# Substitutions in a nanobody directed at a cyanobacterial synthase

The target is isopropylmalate/homocitrate/citramalate synthase from Cyanophyceae.

Target sequence, possibly a single domain: MNQYSDLLSELSDFLYPRSPYYGQINSEYLAFNAQLQDFSQRVNYICNLQTGGKLSSEEAYKQIQVLWKQLKTTKKKILV

Starting nanobody, numbered sequentially along the chain: EVQLQASGGGLVQAGGSLRLSCAASGSIFILQSSAWYRQSPGKERELVAKSDYDETTYADSVKGRFTISNDAAKNTVDLQMNSLKPEDTAVYYCNAKVFVIGGDDPSYADVWGQGTQVTVSS

A model of the two together, with the target as the first chain:
């Protein structure tokens, strides 16, 4: 039953980080998650363009490569 | 319509530093690559720095002194210029190759900013 108190404490630390370690990791995690969500949305849009005949398969692939390069660079900047 | 606006030019003494910034306005879906060029009086425009996220290329005359960086979240391309020399005096132009999907069909554009003057005094 003290396990509920421990779980609530851990959840609170995650949602409201107060330690330097969890605060920095949570902040960087949230920043990277936003970039990952943006990447997912842009890939979906490219897929829709390709399905609709507005973008060839080769062009769609190349544009996803550019998005990947962007995500990779952002990861190095945020998670280093 | 995508437009680029360059800023950060000015007068600086030799050995000094400047940071040029190129801000994009309009709808850019993907910034594919970016570059800075410069043109001195009586010379042709030359590539100073180029970036596509994976690779950066610098003119030999600026290697180790200049750094290009992209901020995809802000749609800006910056050029940090250190250890400036009188030979760096020029009008600096930013360039971006972009993929746009707003409106009709998707398209590619090669966009240039207006120049910003950098003057390095001895």
């Amino acid at each position: 039953m003290n396990q509920y108190s421990d779980l609530l404490s851990e959840l609170s630390d995650f949602l409201y980080p107060r330690s330097p370690y969890y605060g920095q990791i949570n902040s960087e995690y949230l920043a990277f998650n936003a970039q990952l969500q943006d990447f997912s949305q842009r890939v979906n849009y490219i897929c829709n363009l390709q399905t609709g005949g507005k973008l060839s398969s080769e062009e769609a692939y190349k544009q996803i490569q550019v998005l990947w390069k962007q995500l990779k660079t952002t990861k190095k900047k945020i998670l280093v | 319509e995508v437009q680029l606006q360059a800023s950060g030019g000015g007068l600086v003494q030799a050995g000094g530093s400047l940071r040029l910034s190129c801000a994009a306005s309009g709808s850019i879906f993907i910034l594919q690559s970016s570059a800075w060029y410069r043109q001195s009086p009586g010379k042709e425009r030359e590539l100073v720095a180029k970036s596509d996220y994976d690779e950066t290329t610098y003119a030999d005359s600026v290697k180790g002194r200049f750094t290009i960086s992209n901020d995809a979240a802000k749609n800006t391309v910056d050029l940090q210029m250190n250890s400036l020399k009188p030979e760096d005096t020029a009008v600096y132009y930013c360039n971006a190759k972009v993929f746009v999907i707003g409106g009709d069909d998707p398209s590619y554009a090669d966009v240039w900013g207006q120049g910003t003057q950098v003057t390095v005094s001895s």

All structures and outcomes here come from computed predictions of the interface, not from measurements.

## Round 1: F29M, Y53V and D54S

The starting design is the first baseline. Its F29, in CDR1, lies against target R42, Y45 and I46. In CDR2, Y53 touches target K69 and Q70, while D54 touches target K69 and forms a salt bridge with target K72.

Together, F29M, Y53V and D54S are predicted to be highly deleterious. The variant cannot be placed reliably on the target. Two aromatic rings and a negative charge disappear at once, and any of these losses could be responsible.

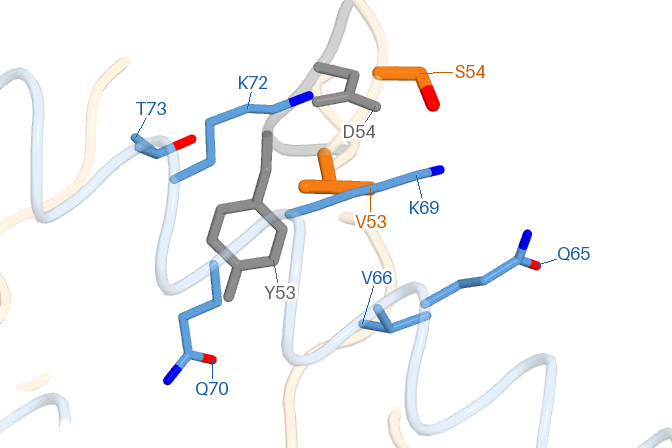
Y53V and D54S are overlaid on the baseline pose near target K69, Q70 and K72, with old side chains gray, new ones orange and target residues blue. Here and below, any dashes link polar atoms that lie close in one sampled model; the discussion ignores those that don't recur across predictions.

## Round 2: D52Y and D54G

Binder D52, which only grazes target K69, becomes tyrosine, and D54, the partner of target K72, becomes glycine.

The pair comes out far behind in the prediction, with no dependable binding geometry. Removing two carboxylates beside two target lysines probably costs electrostatic attraction, although glycine may also loosen the loop.

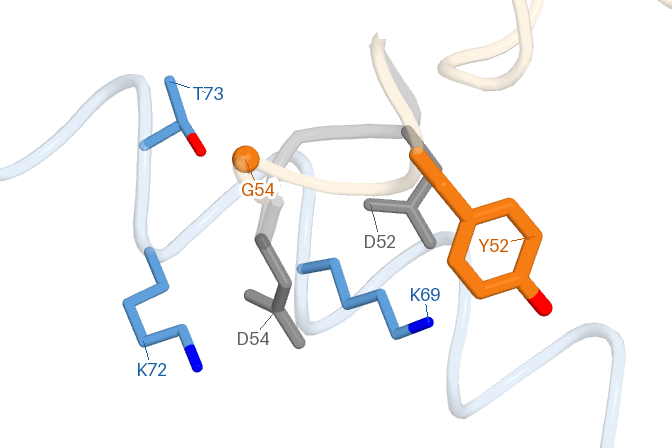
D52Y and D54G are superimposed on the baseline pose beside target K69, K72 and T73.

## Round 3: D54S

Binder D54, which contacts target K69 and K72, is now the only residue changed.

Predicted binding is much weaker, and the variant's position is uncertain. This substitution is therefore enough to cause a large loss without its companions from round 1. A likely reason is that serine's short, neutral side chain complements the lysines poorly.

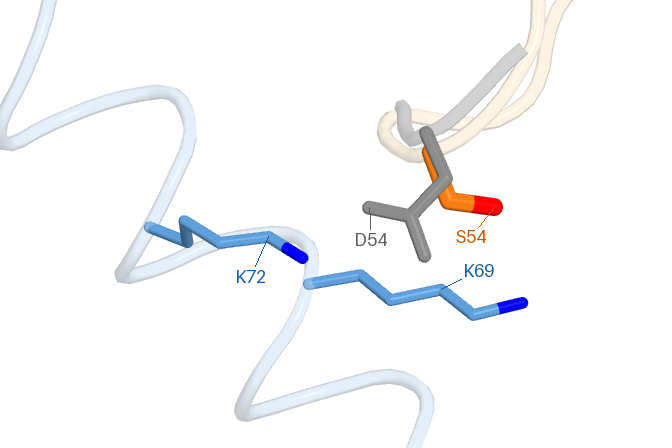
D54S is laid onto the baseline pose next to target K69 and K72.

## Round 4: I30Y and Q32S

Both substitutions fall in CDR1, where I30 nestles against target Q63, V66 and L67, and Q32 hydrogen-bonds to target Q63.

The variant ranks far lower and yields no trustworthy contacts. Tyrosine may be too bulky for the aliphatic patch, or serine too short to reach the target glutamine.

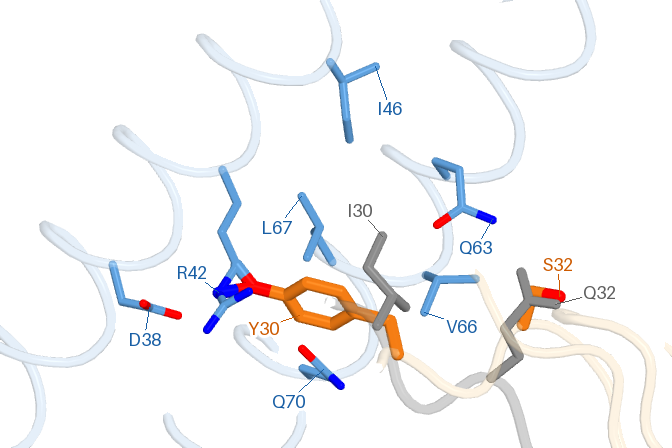
I30Y and Q32S are shown with target I46, Q63, V66 and L67.

## Round 5: Y53R

Arginine replaces binder Y53, whose ring rests against target K69 and Q70.

This design underperforms badly in silico, and its placement is unresolved. Arginine gives up the aromatic surface and brings a positive charge near target K69, either of which could explain the loss.

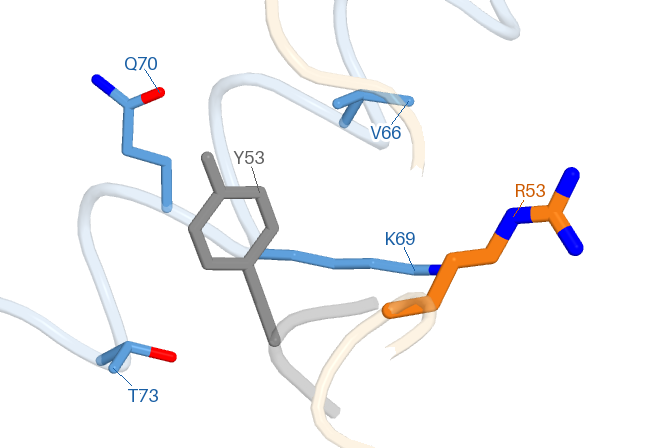
Y53R is overlaid on the baseline pose among target V66, K69, Q70 and T73.

## Round 6: F29Y, D52E and Y53K

Binder F29, beside target R42, Y45 and I46, gains a hydroxyl. D52, at the edge of target K69, grows longer, and Y53, against target K69 and Q70, becomes lysine.

The combination ranks much lower, without a reliable model of the complex. The result fits the idea that a cation suits position 53 poorly, but the other two substitutions may contribute.

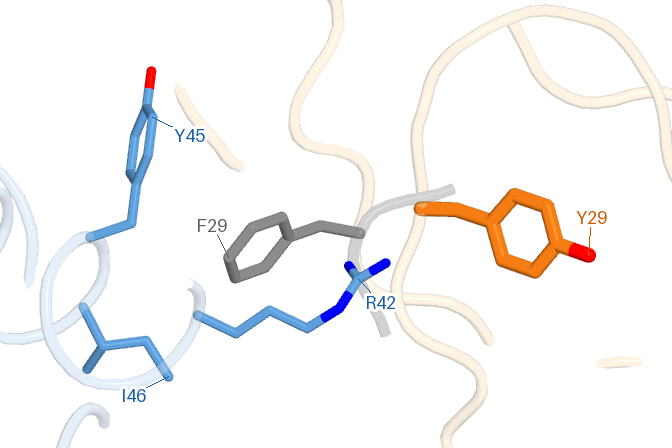
F29Y is superimposed on the baseline pose with target R42, Y45 and I46.

## Round 7: I30L and D54L

Leucine replaces both binder I30, which meets target Q63, V66 and L67, and binder D54, which meets target K69 and K72.

Predicted binding is weaker, though the drop is smaller than with D54S. Leucine might preserve some contact with the hydrocarbon stem of target K69, but the modelled arrangement is too uncertain to confirm this.

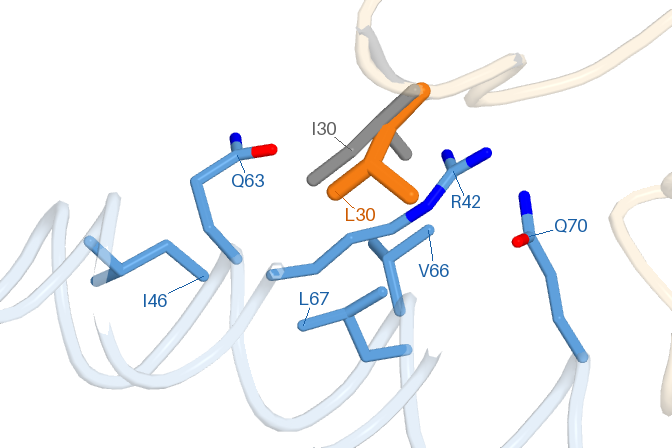
I30L appears with target I46, Q63, V66 and L67.

## Round 8: L31F, Y53R and Y108H

In the baseline, L31 brushes target V66, Y53 lies against target K69 and Q70, and Y108 in CDR3 hydrogen-bonds to target Q63.

The three substitutions are predicted to be strongly deleterious, and no convincing complex emerges. Because Y53R causes a large loss alone, this round says little about L31F or Y108H. The starting design remains the baseline.

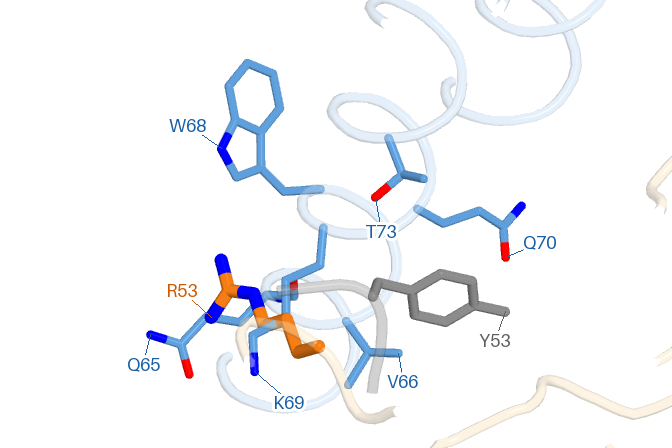
Y53R is laid onto the baseline pose near target V66, K69, Q70 and T73.

## Round 9: Y53W, V98L and G102R

Binder Y53, against target K69 and Q70, becomes tryptophan. The other two substitutions are in CDR3, where neither V98 nor G102 makes consistent contact with the target.

The variant comes out ahead in the prediction and becomes the baseline. W53 keeps both contacts and extends to target T73, R102 hydrogen-bonds to target Y45, and L98 still has no stable partner. CDR1 also adjusts: F29 loses its packing against target R42, Y45 and I46, while binder I28 picks up target Y45 and binder I30 picks up target I46. Binder F99 now reaches target E59.

The larger indole ring plausibly covers more of the target helix, but the gain belongs to all three substitutions as a set.

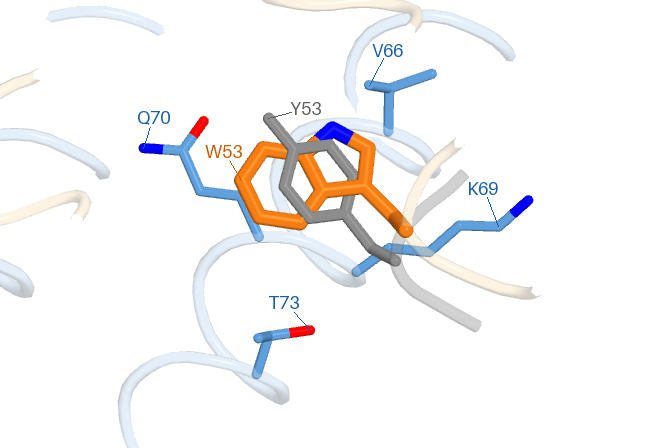
Y53W is shown against target V66, K69, Q70 and T73.

## Round 10: D54E and P106A

In the new baseline, D54 touches target K69 and makes its salt bridge with that same lysine. Binder P106 sits against target L49 and K54.

The double substitution outperforms the baseline in silico and is carried forward. E54 still touches target K69, though without a salt bridge in this model, and A106 retains only target L49. Binder I30 loses target Q63, and binder F99 loses target E59.

These contacts do not explain the gain. Unlike the earlier replacements at position 54, however, glutamate keeps the negative charge, which may be why it is tolerated.

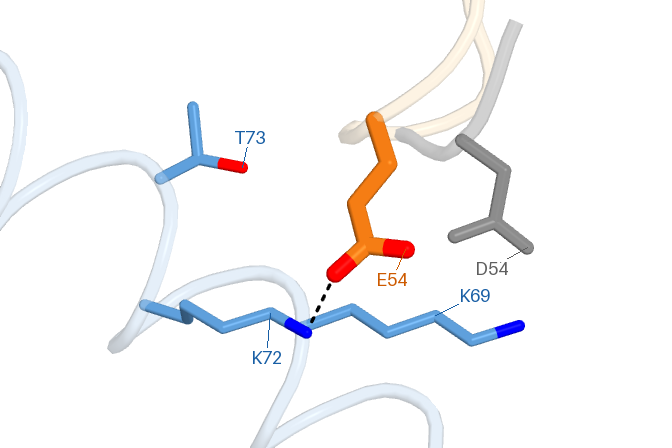
D54E appears beside target K69, K72 and T73.

## Round 11: F29L

Leucine replaces binder F29, whose only remaining contact is a backbone hydrogen bond to target R42.

Predicted binding is far weaker. L29 keeps that bond and adds packing against target R42 and Y45. Binder D104 and D105 engage target K54, and binder I30 regains target Q63. However, binder I28, I30 and I101 lose target Y45, I46 and L49, respectively.

Phenylalanine may shape CDR1 so that its neighbours fit the hydrophobic surface. A residue can gain contacts of its own while the design as a whole falls behind.

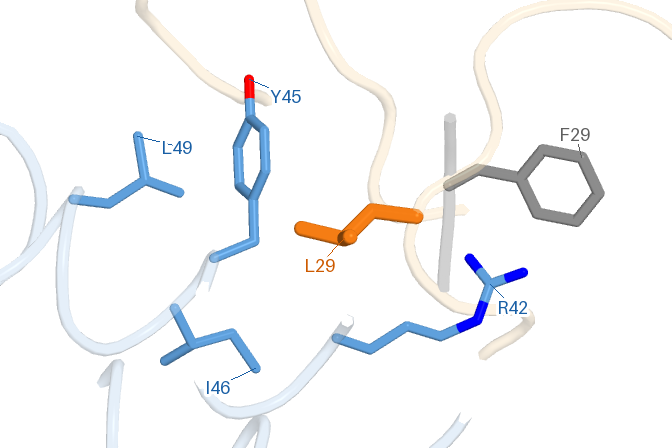
F29L is shown with target R42, Y45, I46 and L49.

## Round 12: F29I, I30L and L31A

Three consecutive CDR1 residues change. F29 bonds through its backbone to target R42, I30 fits against target I46, V66 and L67, and L31 skims target V66.

The design ranks far lower and has no well-defined position on the target. A disturbed loop shape would agree with round 11, although the individual effects cannot be separated.

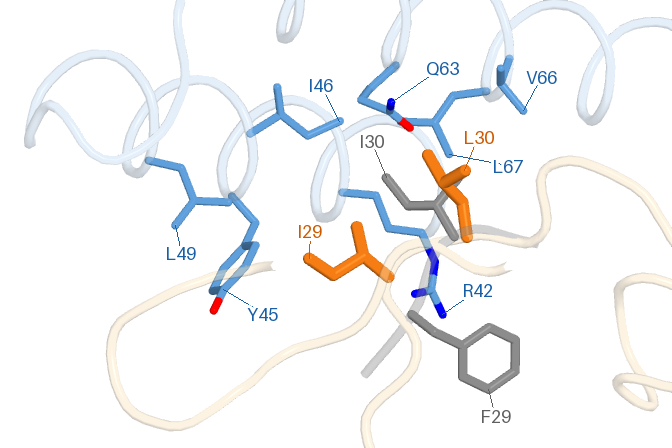
F29I and I30L appear among target R42, Y45, I46, V66 and L67.

## Round 13: F99H

Histidine replaces binder F99, a CDR3 residue that leans on target L55 and Q63.

The substitution is predicted to be severely deleterious, leaving the contacts undetermined. The smaller, more polar ring is probably a poor partner for the target leucine.

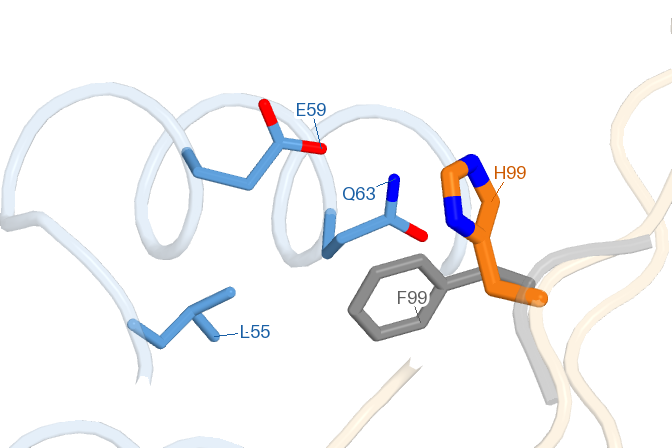
F99H is overlaid on the baseline pose with target L55, E59 and Q63.

## Round 14: W53Y, F99L and D105G

Binder W53 covers target K69, Q70 and T73, with a backbone hydrogen bond to the threonine. F99 touches target L55 and Q63, and D105 only just reaches target L49.

The variant comes out behind in the prediction, so the round 10 design remains the baseline. Y53 keeps the same partners as tryptophan, L99 loses target L55, and G105 makes only glancing contacts. Elsewhere, binder L31 gains a backbone hydrogen bond to target Q70, binder A72 meets target Q35, and binder A106 leaves target L49. Reduced hydrophobic contact by CDR3 is one plausible cause.

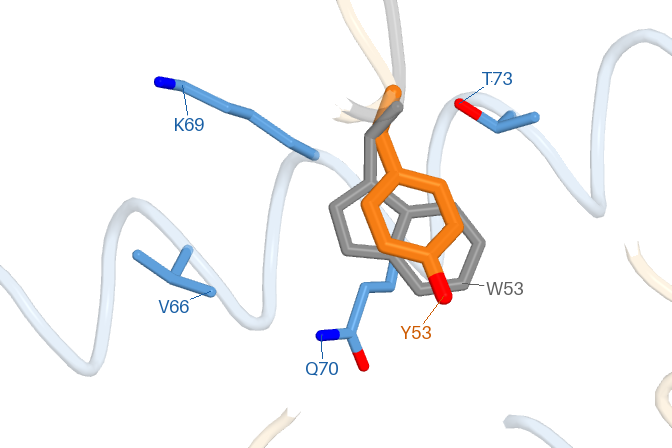
W53Y is shown next to target V66, K69, Q70 and T73.

## Round 15: G103R

Binder G103, in CDR3, has only marginal contact with target L49. Arginine adds a long, charged side chain here.

The substitution is predicted to be beneficial and joins the baseline. R103 itself still only grazes target L49. Binder F99 regains target E59 and binder Y108 gains a hydrogen bond to target K62, while binder I101 and A106 lose target L49. The effect is probably indirect, with the replacement of a flexible glycine favoring a different loop conformation.

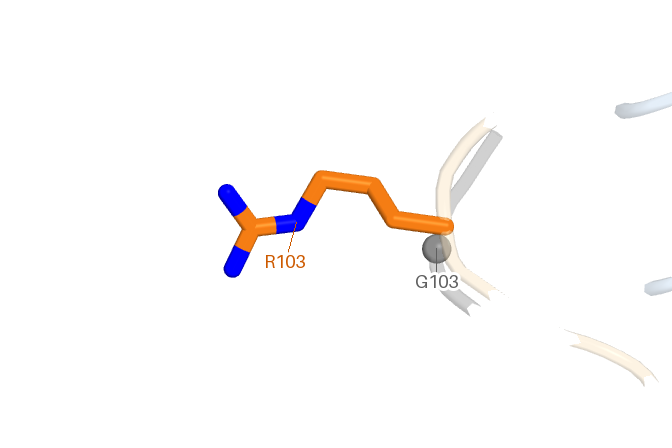
G103R is shown with no target residue near enough to be drawn.

## Round 16: W53Y and F99Y

Tyrosine replaces both binder W53, which spans target K69, Q70 and T73, and binder F99, which contacts target L55, E59 and Q63.

The pair underperforms in silico and is not kept. Y53 gains a hydrogen bond to target Q70 but loses target T73. Y99 loses target L55, and binder Y108 no longer bonds to target K62. Either the smaller ring at position 53 or the added hydroxyl at position 99 could be the cause.

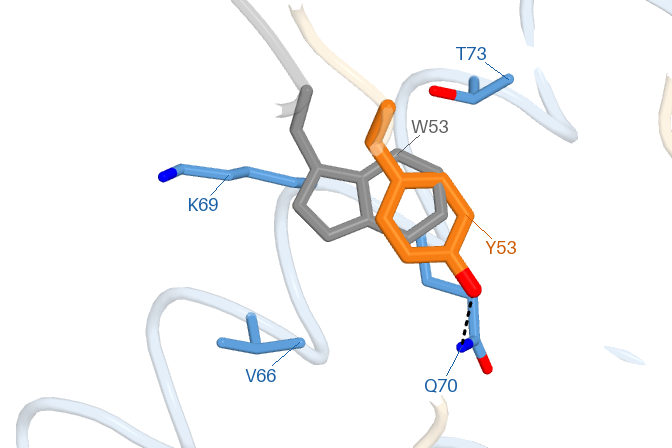
W53Y appears with target V66, K69, Q70 and T73.

## The design with Y53W, D54E, V98L, G102R, G103R and P106A

The round 15 design is the best overall. It ranks far higher than the start, and its interface is predicted with moderate confidence.

Final sequence: EVQLQASGGGLVQAGGSLRLSCAASGSIFILQSSAWYRQSPGKERELVAKSDWEETTYADSVKGRFTISNDAAKNTVDLQMNSLKPEDTAVYYCNAKLFVIRRDDASYADVWGQGTQVTVSS

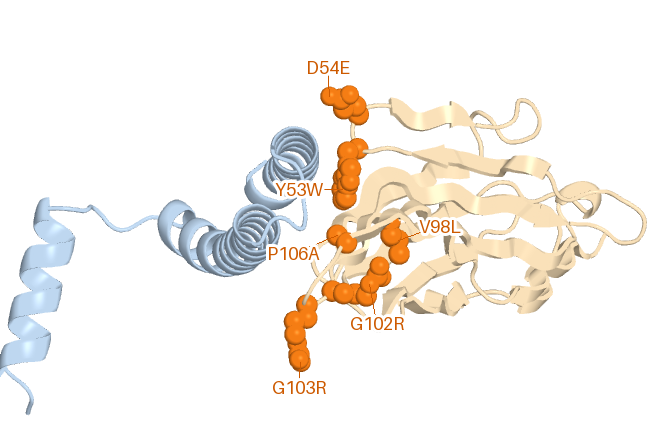
The final complex has the target in pale blue and the binder in pale orange, with side chains that differ from the start as orange spheres.

## What this target wants from a binder

In CDR1, the predictions favor hydrophobic side chains, with I28 against target Y45 and I30 against target I46, V66 and L67. Binder Q32 adds a hydrogen bond to target Q63. Phenylalanine is preferred at position 29, even though its only final contact is a backbone bond to target R42.

In CDR2, they favor a large aromatic residue followed by an acid. W53 covers target K69, Q70 and T73, and E54 forms a salt bridge with target K69 in the final model. Binder framework residue N70 adds a backbone hydrogen bond to target K77.

In CDR3, they favor phenylalanine at position 99, against target L55, E59 and Q63. Binder I101 rests on target Y45, and binder Y108 hydrogen-bonds to target E59, K62 and Q63. Arginine outranks glycine at position 103 despite making little direct contact.

The clearest substitutions to avoid are F29L, Y53R, D54S and F99H, each of which greatly weakens predicted binding on its own. Replacements for I30 and Q32 also appear only in lower-ranking designs, but always alongside other changes, so the evidence against them is less direct.